Interviewer: Our antibody Fv covers a β-sheet face, with adjoining loops and a short helix, on the iron-sulfur cluster assembly protein CyaY of Azotobacter vinelandii.

The target is: MSLTEARFHELIDDLQQNVEDVFEDSDLDVDLENSAGVLSVRFENGSQLILSRQEPLRQLWLAARSGGFHFDYDEAGGRWICDASGDSLGELLARVTLEQIGEELEFPEL

The starting binder is: VH: QVTLVESGGGVVQPGRSLRLSCAFSGFSLSTSGMGVGWIRQAPGKGLEWVAHIYWEDDKYYNPALKSRFTISRDNSKNTLYLQMNSLRAEDTAVYFCARIYWSNDFLFDYWGQGTTVTVSS VL: DIQMTQSPSFLSASVGDRVSITCKASQDIKRYVAWYQQKPGKAPKLLIYYASYLQSGVPDRFSGSGSGTDFTLTISSLQPEDFATYYCQQYYSYPWTFGQGTKLEIK

Computed backbone of the complex, before any changes:
Amino acid sequence: MSLTEARFHELIDDLQQNVEDVFEDSDLDVDLENSAGVLSVRFENGSQLILSRQEPLRQLWLAARSGGFHFDYDEAGGRWICDASGDSLGELLARVTLEQIGEELEFPEL
Amino acid sequence: QVTLVESGGGVVQPGRSLRLSCAFSGFSLSTSGMGVGWIRQAPGKGLEWVAHIYWEDDKYYNPALKSRFTISRDNSKNTLYLQMNSLRAEDTAVYFCARIYWSNDFLFDYWGQGTTVTVSS
Amino acid sequence: DIQMTQSPSFLSASVGDRVSITCKASQDIKRYVAWYQQKPGKAPKLLIYYASYLQSGVPDRFSGSGSGTDFTLTISSLQPEDFATYYCQQYYSYPWTFGQGTKLEIK
């Protein structure tokens, strides 16, 4: 079942808020910017994560130090799944955060 | 305006070394999501990926070349380098410098005009 | 290494024609394909990424399609400036590899 445009944007807004909440609830000094549908997470060491919405394919894209990752929403599981690896967004965010700043964070089912 | 200009090509004998430079402007490699890399094209042949470097200094190499080629950068000069050691005849090619940016899925969106390396005895 | 095989190697066409160029990957690469245009003596130019996304500044007569192993670049109405060599590239896994090219010539 494909997502409607409105449903897609609601899901992206929800995931971006969850990601912001994880970083805001952490002890990490991060700069969060959400502008024009793009969430930017800038760490104290200058490293960055970029989460952008790609409406034509109903995808979330993550840009990290290690490259670009593309996620489809799994309605049955209620989370975003990487098309290449099968990792959830939460798993991949935890991995790239550890790689980029050496911190272990726990993300909800995303 | 994004530009990339390669230099340092020339004619060299097999077994020698050569360092290529790419001076770029209109962007900074310190910008998150940015990268630059080298792609080569032998005469009459297709394209071959050589190496690239991302804004945090993560480097990726074609494994066939990794033992002989080293990519590096100097952010204060907006310059990318390719150190090529133990050159062989099959390294004869035009070497292009190209920019990578996150918004087009980390692909090569701007290219220089290339510099020619000829390895000949 | 992932092999990218393009067909045809050469294509003759007239201005105004619709043309298609195909690229086949040696394994499933999802949608991780890009297309480049190269004119003689010039650097390549990025046209398409992630199988179907049009690069900024590229005319909308260019389109890309496919997933898995089979990919197509289509030019809907050929213009004089479109006569060039076209390359596909996979970026699913390292090393990044290109197809051998398709030369599009004026008929």
């Amino acid at each position: 079942m494909s997502l409607t445009e409105a449903r897609f944007h609601e899901l992206i807004d929800d995931l971006q808020q969850n990601v912001e909440d994880v970083f805001e609830d952490s002890d990490l000094d991060v700069d969060l910017e959400n502008s024009a549908g793009v969430l930017s997470v800038r760490f104290e060491n200058g490293s960055q994560l970029i989460l952008s919405r790609q409406e034509p394919l109903r995808q979330l894209w993550l840009a990290a130090r290690s490259g670009g990752f593309h996620f489809d929403y799994d309605e049955a599981g209620g989370r975003w799944i990487c098309d290449a690896s099968g990792d959830s967004l939460g798993e991949l965010l935890a991995r790239v955060t550890l790689e980029q700043i050496g911190e272990e964070l726990e993300f909800p089912e995303l | 305006q994004v530009t990339l200009v390669e230099s340092g090509g020339g004619v060299v004998q097999p077994g020698r070394s050569l360092r290529l430079s790419c001076a770029f402007s209109g962007f900074s490699l310190s910008t998150s999501g940015m990268g630059v890399g080298w792609i080569r094209q032998a005469p009459g042949k297709g394209l071959e990926w050589v190496a690239h470097i991302y804004w945090e200094d993560d480097k990726y190499y074609n494994p066939a070349l990794k033992s002989r080629f080293t990519i590096s950068r100097d952010n204060s000069k907006n310059t990318l380098y390719l150190q090529m050691n133990s050159l062989r005849a099959e390294d004869t090619a035009v070497y292009f410098c190209a920019r990578i940016y996150w918004s087009n899925d980390f692909l090569f969106d701007y290219w220089g005009q290339g510099t020619t390396v000829t390895v000949s005895s | 290494d992932i092999q990218m095989t393009q067909s045809p190697s050469f294509l003759s066409a007239s201005v105004g024609d619709r043309v298609s160029i195909t690229c086949k990957a040696s394994q499933d690469i999802k949608r991780y394909v890009a297309w480049y245009q190269q004119k003689p003596g010039k650097a390549p130019k990025l046209l398409i990424y992630y199988a179907s996304y049009l690069q900024s500044g590229v005319p909308d007569r260019f389109s890309g399609s496919g997933s898995g192993t089979d990919f197509t670049l289509t030019i809907s109405s050929l213009q004089p400036e479109d006569f060039a060599t076209y390359y596909c590239q996979q970026y699913y896994s390292y090393p990044w590899t290109f197809g051998q090219g398709t030369k599009l010539e004026i008929k």

Designer: All structures and binding effects here come from computation rather than measurement. Numbering is sequential along each chain, and the baseline is the best design so far.

Interviewer: The first trial changes VH S to E at position 32, M to V at 34 and S to G at 103. Only S32 touches CyaY, hydrogen-bonding to Q48. Is binding likely to be reinforced?

Designer: No, it is predicted to stay about level, so the baseline stands. VH E32 packs against target Q48 and forms a salt bridge with R42, while VH E56 loses its hydrogen bond to target S47. Gains and losses may cancel.

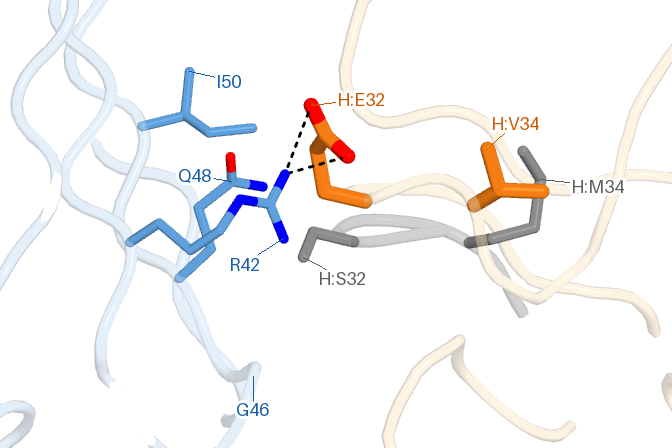
VH S to E at 32 and M to V at 34 near target R42 and Q48, with old side chains gray, new ones orange and the target blue. These views use one predicted model apiece and draw its polar contacts as dashes; the discussion ignores those that don't recur across predictions.

Interviewer: VH E56 and D58 both pair with target R65, and E56 also bonds to S47. Are E to D at position 56 and D to Y at 58 bad news?

Designer: Yes, predicted binding weakens, and both are dropped. No reliable pose emerges, but shortening one acid and removing the other may leave the arginine poorly partnered.

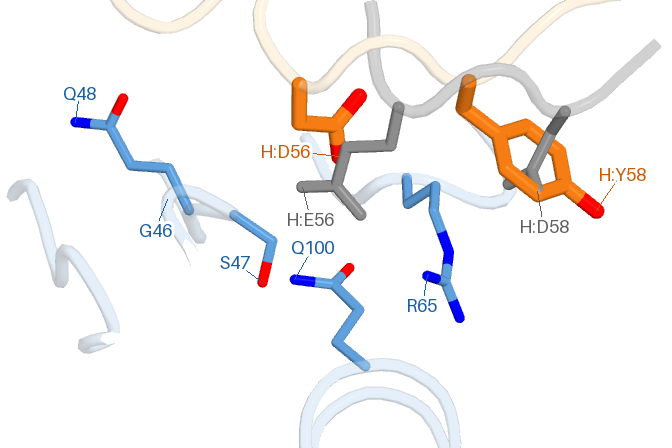
VH E to D at 56 and D to Y at 58, near target S47 and R65.

Interviewer: VH W102 rests on target I50 and A63, and VL Y32 hydrogen-bonds to target H70 and D83. What is the effect of VH W to I at position 102 with VL Y to S at 32?

Designer: Strongly negative for predicted affinity, so neither stays. The placement is uncertain, though smaller side chains probably cannot replace the rings' packing and reach.

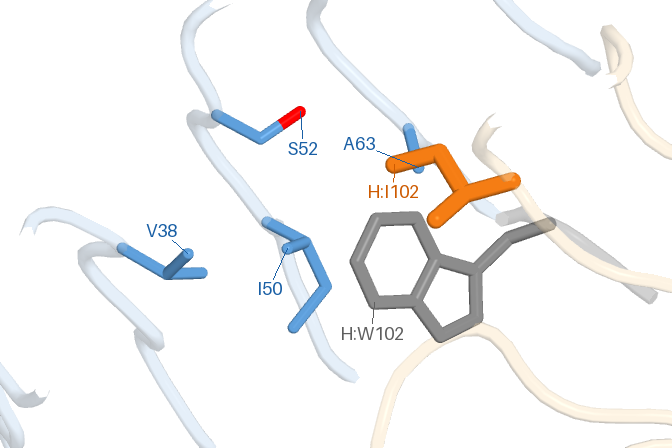
VH W to I at 102, near target I50 and A63.

Interviewer: Report the expected outcome of VH G to A at position 33, M to V at 34 and S to G at 103, all lacking steady target contacts.

Designer: Likely much improved, making a new baseline. VH A33 only grazes target I50, and the hydrogen bonds from VH S32 to target Q48's side chain and VH E56 to target S47 disappear. The contacts don't explain the gain.

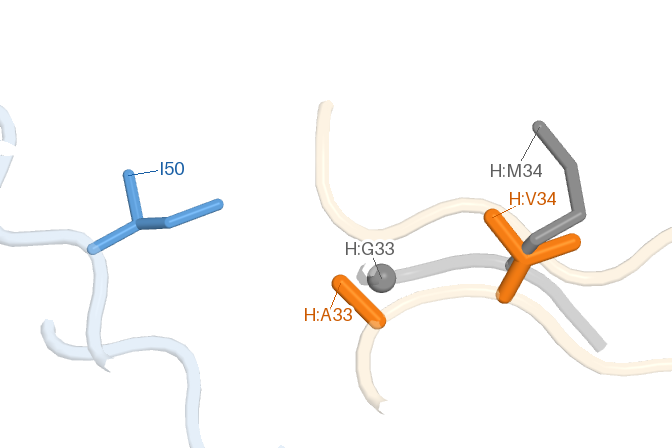
VH G to A at 33 and M to V at 34, near target I50.

Interviewer: How do VH E to D at position 56 and G to S at 103 look? Neither residue now holds the target steadily.

Designer: Very poor: modelled binding deteriorates sharply, and the baseline stays. VH D56 gains a salt bridge to target R65, so the cost may lie in loop shape instead.

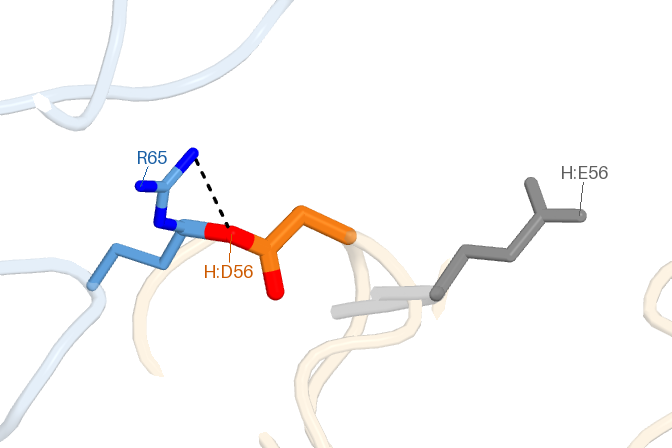
VH E to D at 56 near target R65, with the old binder laid onto the new pose.

Interviewer: Is binding worse or better with VH G to S at position 103 and VL Y to T at 94, both without steady contacts?

Designer: Probably worse in the prediction, so neither is kept. Neither new residue engages CyaY. Serine 103 is shared with the previous trial, making it a suspect.

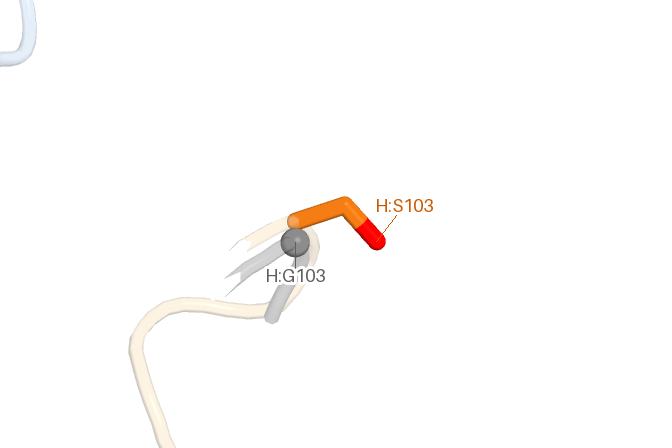
VH G to S at 103, with no target residue close enough to draw.

Interviewer: VH A33 brushes target I50, while V34 has no steady partner. Do A to G at position 33 and V to M at 34 reinforce binding?

Designer: No, expected binding is about the same, and the baseline holds. VH S32, W55 and E56 regain contacts with target Q48, A64 and S47. This variant differs from the start only by VH G103, which points to that mutation for the earlier gain, perhaps through loop conformation. VH E32 may mask it in the first trial.

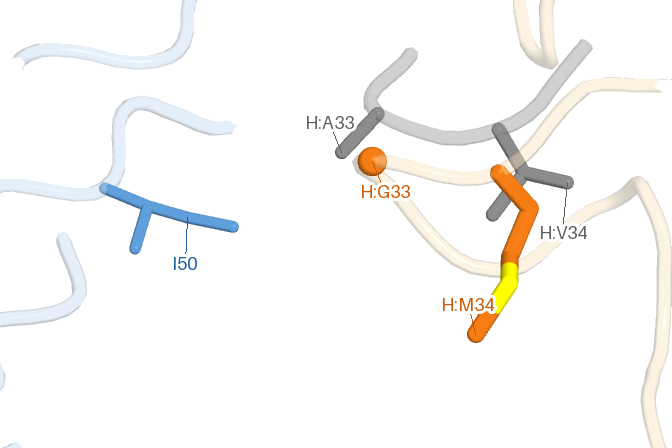
VH A to G at 33 and V to M at 34, near target I50.

Interviewer: Next come VH S to Y at position 32 and W to I at 102, with VL R to L at 31, Y to K at 32 and Y to S at 50. On CyaY, the old VH residues touch S47, Q48, R65, I50 and A63, and the VL ones L57, Q59, W61, H70, D83 and A84. Is that bad news?

Designer: Yes, very bad for predicted binding, and all are discarded. There is no trustworthy pose. Losing three aromatic rings plausibly strips the interface's core, but no single mutation can be blamed.

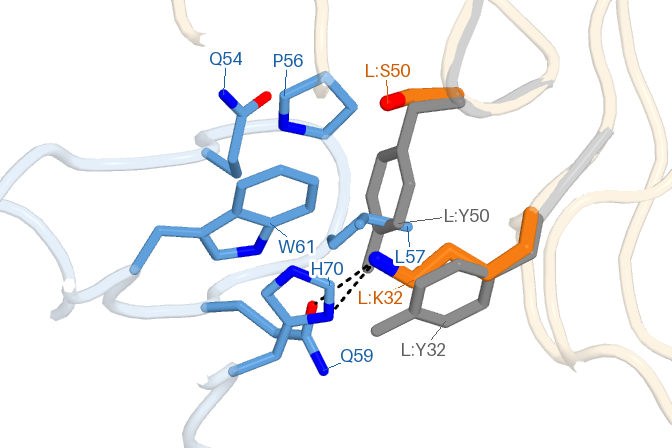
VL Y to S at 50 and Y to K at 32 near target Q59, W61 and H70, with the old binder laid onto the new pose.

Interviewer: Take VH T to D at position 31, Y to T at 101, G to Q at 103 and Y to V at 110, plus VL Y to T at 94. Only T31 skims the target, at G46 and Q48. Positive, negative or null?

Designer: Positive for computed affinity, and all five enter the baseline. VH D31 forms a salt bridge with target R42, and VH D58 gains packing against target R65. The other four make no steady contact. Charge pairing may help, though nothing isolates it, and glycine seems dispensable at 103.

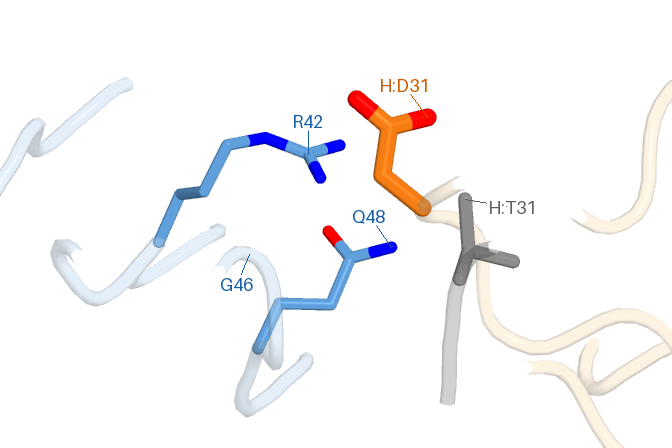
VH T to D at 31, near target R42, G46 and Q48.

Interviewer: Give the expected outcome of VH D to T at position 31, A to V at 33 and W to Y at 55. On the target, the aspartate pairs with R42, the alanine grazes Q48 and I50, and the tryptophan covers G46 and S47.

Designer: Likely slightly improved, so this becomes the baseline. VH V33 packs against target A63, VH T31 just brushes target G46, and VH Y55 has no steady contact. Valine's nonpolar packing may offset the lost salt bridge.

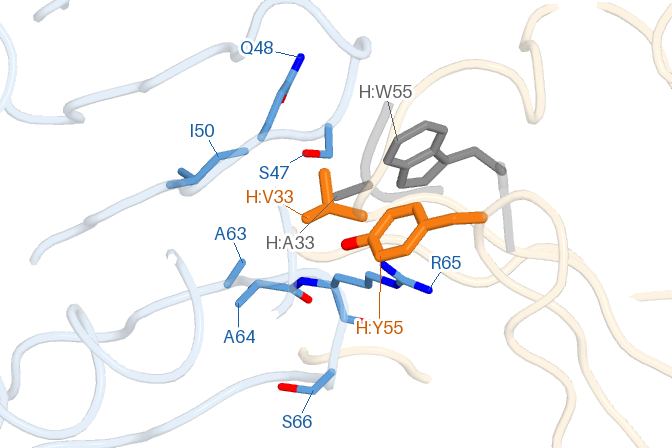
VH W to Y at 55 and A to V at 33, near target S47, I50 and A63.

Interviewer: How about VH Y to W at position 55, Q to S at 103 and V to Y at 110, none now in steady contact?

Designer: Poor: predicted binding deteriorates, and they are dropped. VH W55 regains target G46 and S47, while the others gain nothing. Serine 103 again accompanies a loss, suggesting an indirect cost.

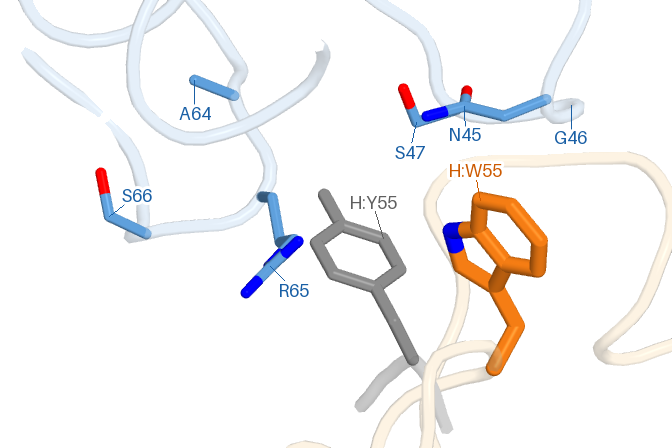
VH Y to W at 55, near target G46 and S47.

Interviewer: Worse or better with VH V to G at position 33, Y to F at 55 and V to Y at 110? Only V33 has a steady partner, target A63.

Designer: Most likely neither, by prediction, so the baseline remains. The A63 contact goes, but VH F55 meets target G46 and VH S32 gains a backbone hydrogen bond with target Q48, possibly compensating.

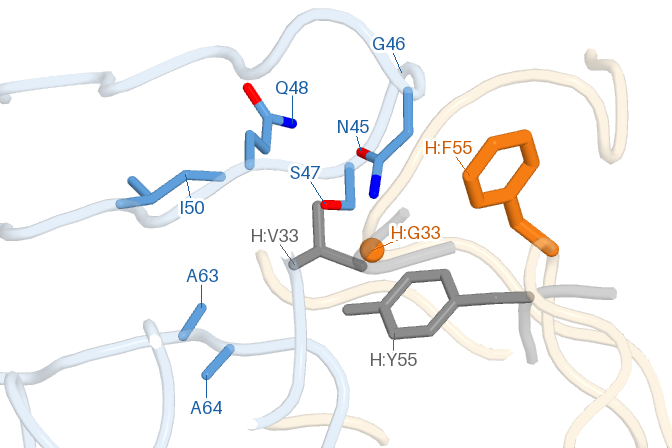
VH Y to F at 55 and V to G at 33, near target G46, Q48 and A63.

Interviewer: Do VH H to L at position 52, Y to W at 55 and V to Y at 110, all at sites without steady contacts, reinforce binding?

Designer: No, modelled binding stays about level, and none is kept. VH W55 lies against target S47 and R65, while VH Y54 bonds to target A64's backbone and touches R65. The mutations at 55 and 110 are tolerated here, strengthening the case against serine 103.

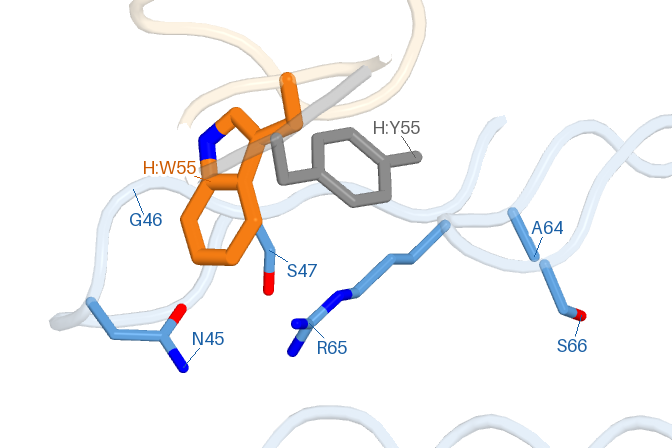
VH Y to W at 55, near target S47, A64 and R65.

Interviewer: Are VH T to D at position 31, H to V at 52 and V to Y at 110 bad news? Only T31 reaches CyaY, lightly, at G46.

Designer: Yes, expected binding falls, leaving the baseline in place. VH D31 makes a backbone hydrogen bond with target R42, without a salt bridge. VL Y53 loses target P56, though packing appears elsewhere. The contacts leave the cause unclear, but aspartate 31 seems no dependable gain.

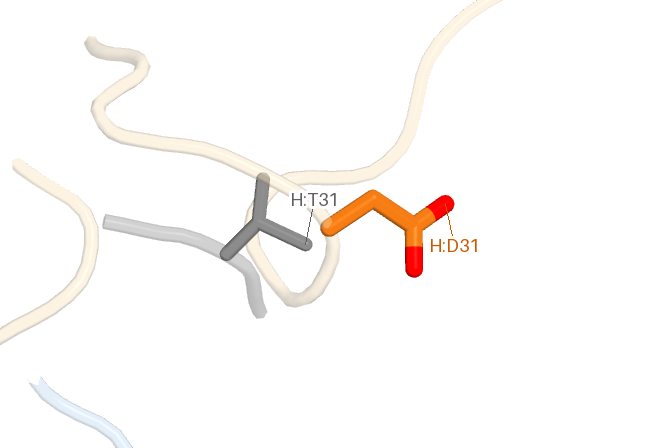
VH T to D at 31, with the old binder laid onto the new pose and no target residue close enough to draw.

Interviewer: VH S32 touches target S47 and bonds to Q48's backbone, while VH Y55 lacks a steady partner. What is the effect of S to Y at position 32 and Y to W at 55?

Designer: About null for predicted affinity, so neither is adopted. VH Y32 loses those contacts and W55 merely skims target G46. VH T31 gains hydrogen bonds to target R42 and Q48, perhaps making up the difference.

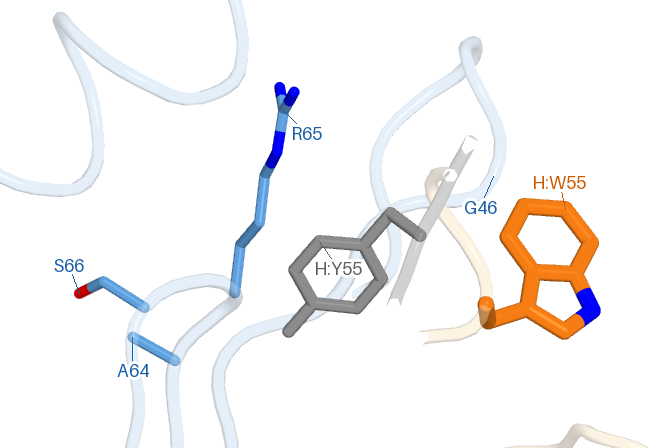
VH Y to W at 55, near target G46 and R65.

Interviewer: Which design is best overall?

Designer: The tenth trial's, predicted to bind far better than the start. It carries VH V33, V34, Y55, T101, Q103 and V110, plus VL T94.

Its sequence is: VH: QVTLVESGGGVVQPGRSLRLSCAFSGFSLSTSVVGVGWIRQAPGKGLEWVAHIYYEDDKYYNPALKSRFTISRDNSKNTLYLQMNSLRAEDTAVYFCARITWQNDFLFDVWGQGTTVTVSS VL: DIQMTQSPSFLSASVGDRVSITCKASQDIKRYVAWYQQKPGKAPKLLIYYASYLQSGVPDRFSGSGSGTDFTLTISSLQPEDFATYYCQQYYSTPWTFGQGTKLEIK

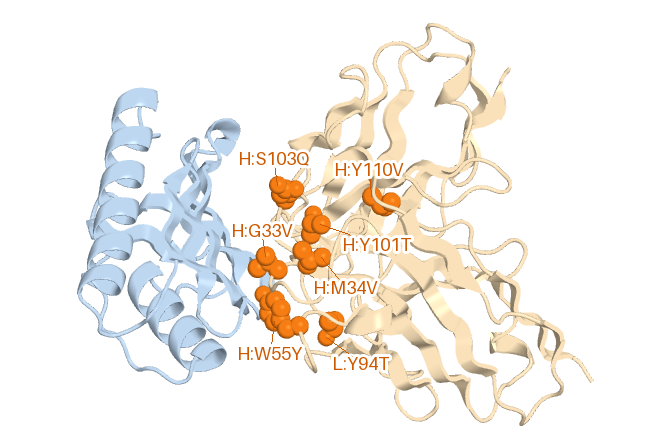
The final complex, with the target pale blue, the binder pale orange and side chains that differ from the start as orange spheres.

Interviewer: What does this target want from a binder?

Designer: The predictions favor an aromatic core: VH W102 over target I50 and A63, and VL Y32 and Y50 combining ring packing with hydrogen bonds around target Q59, H70 and D83. VH D105 and F106 and VL Y49 and Y53 add contacts but are never varied.

At the edge, they favor an acid at VH 58 facing target R65, while VH 32, 33 and 55 tolerate several side chains. VH 103 does better as glycine or glutamine despite making no steady contact. They disfavor serine there, the joint replacement of VH E56 and D58, and variants that trade core aromatics for nonaromatic residues.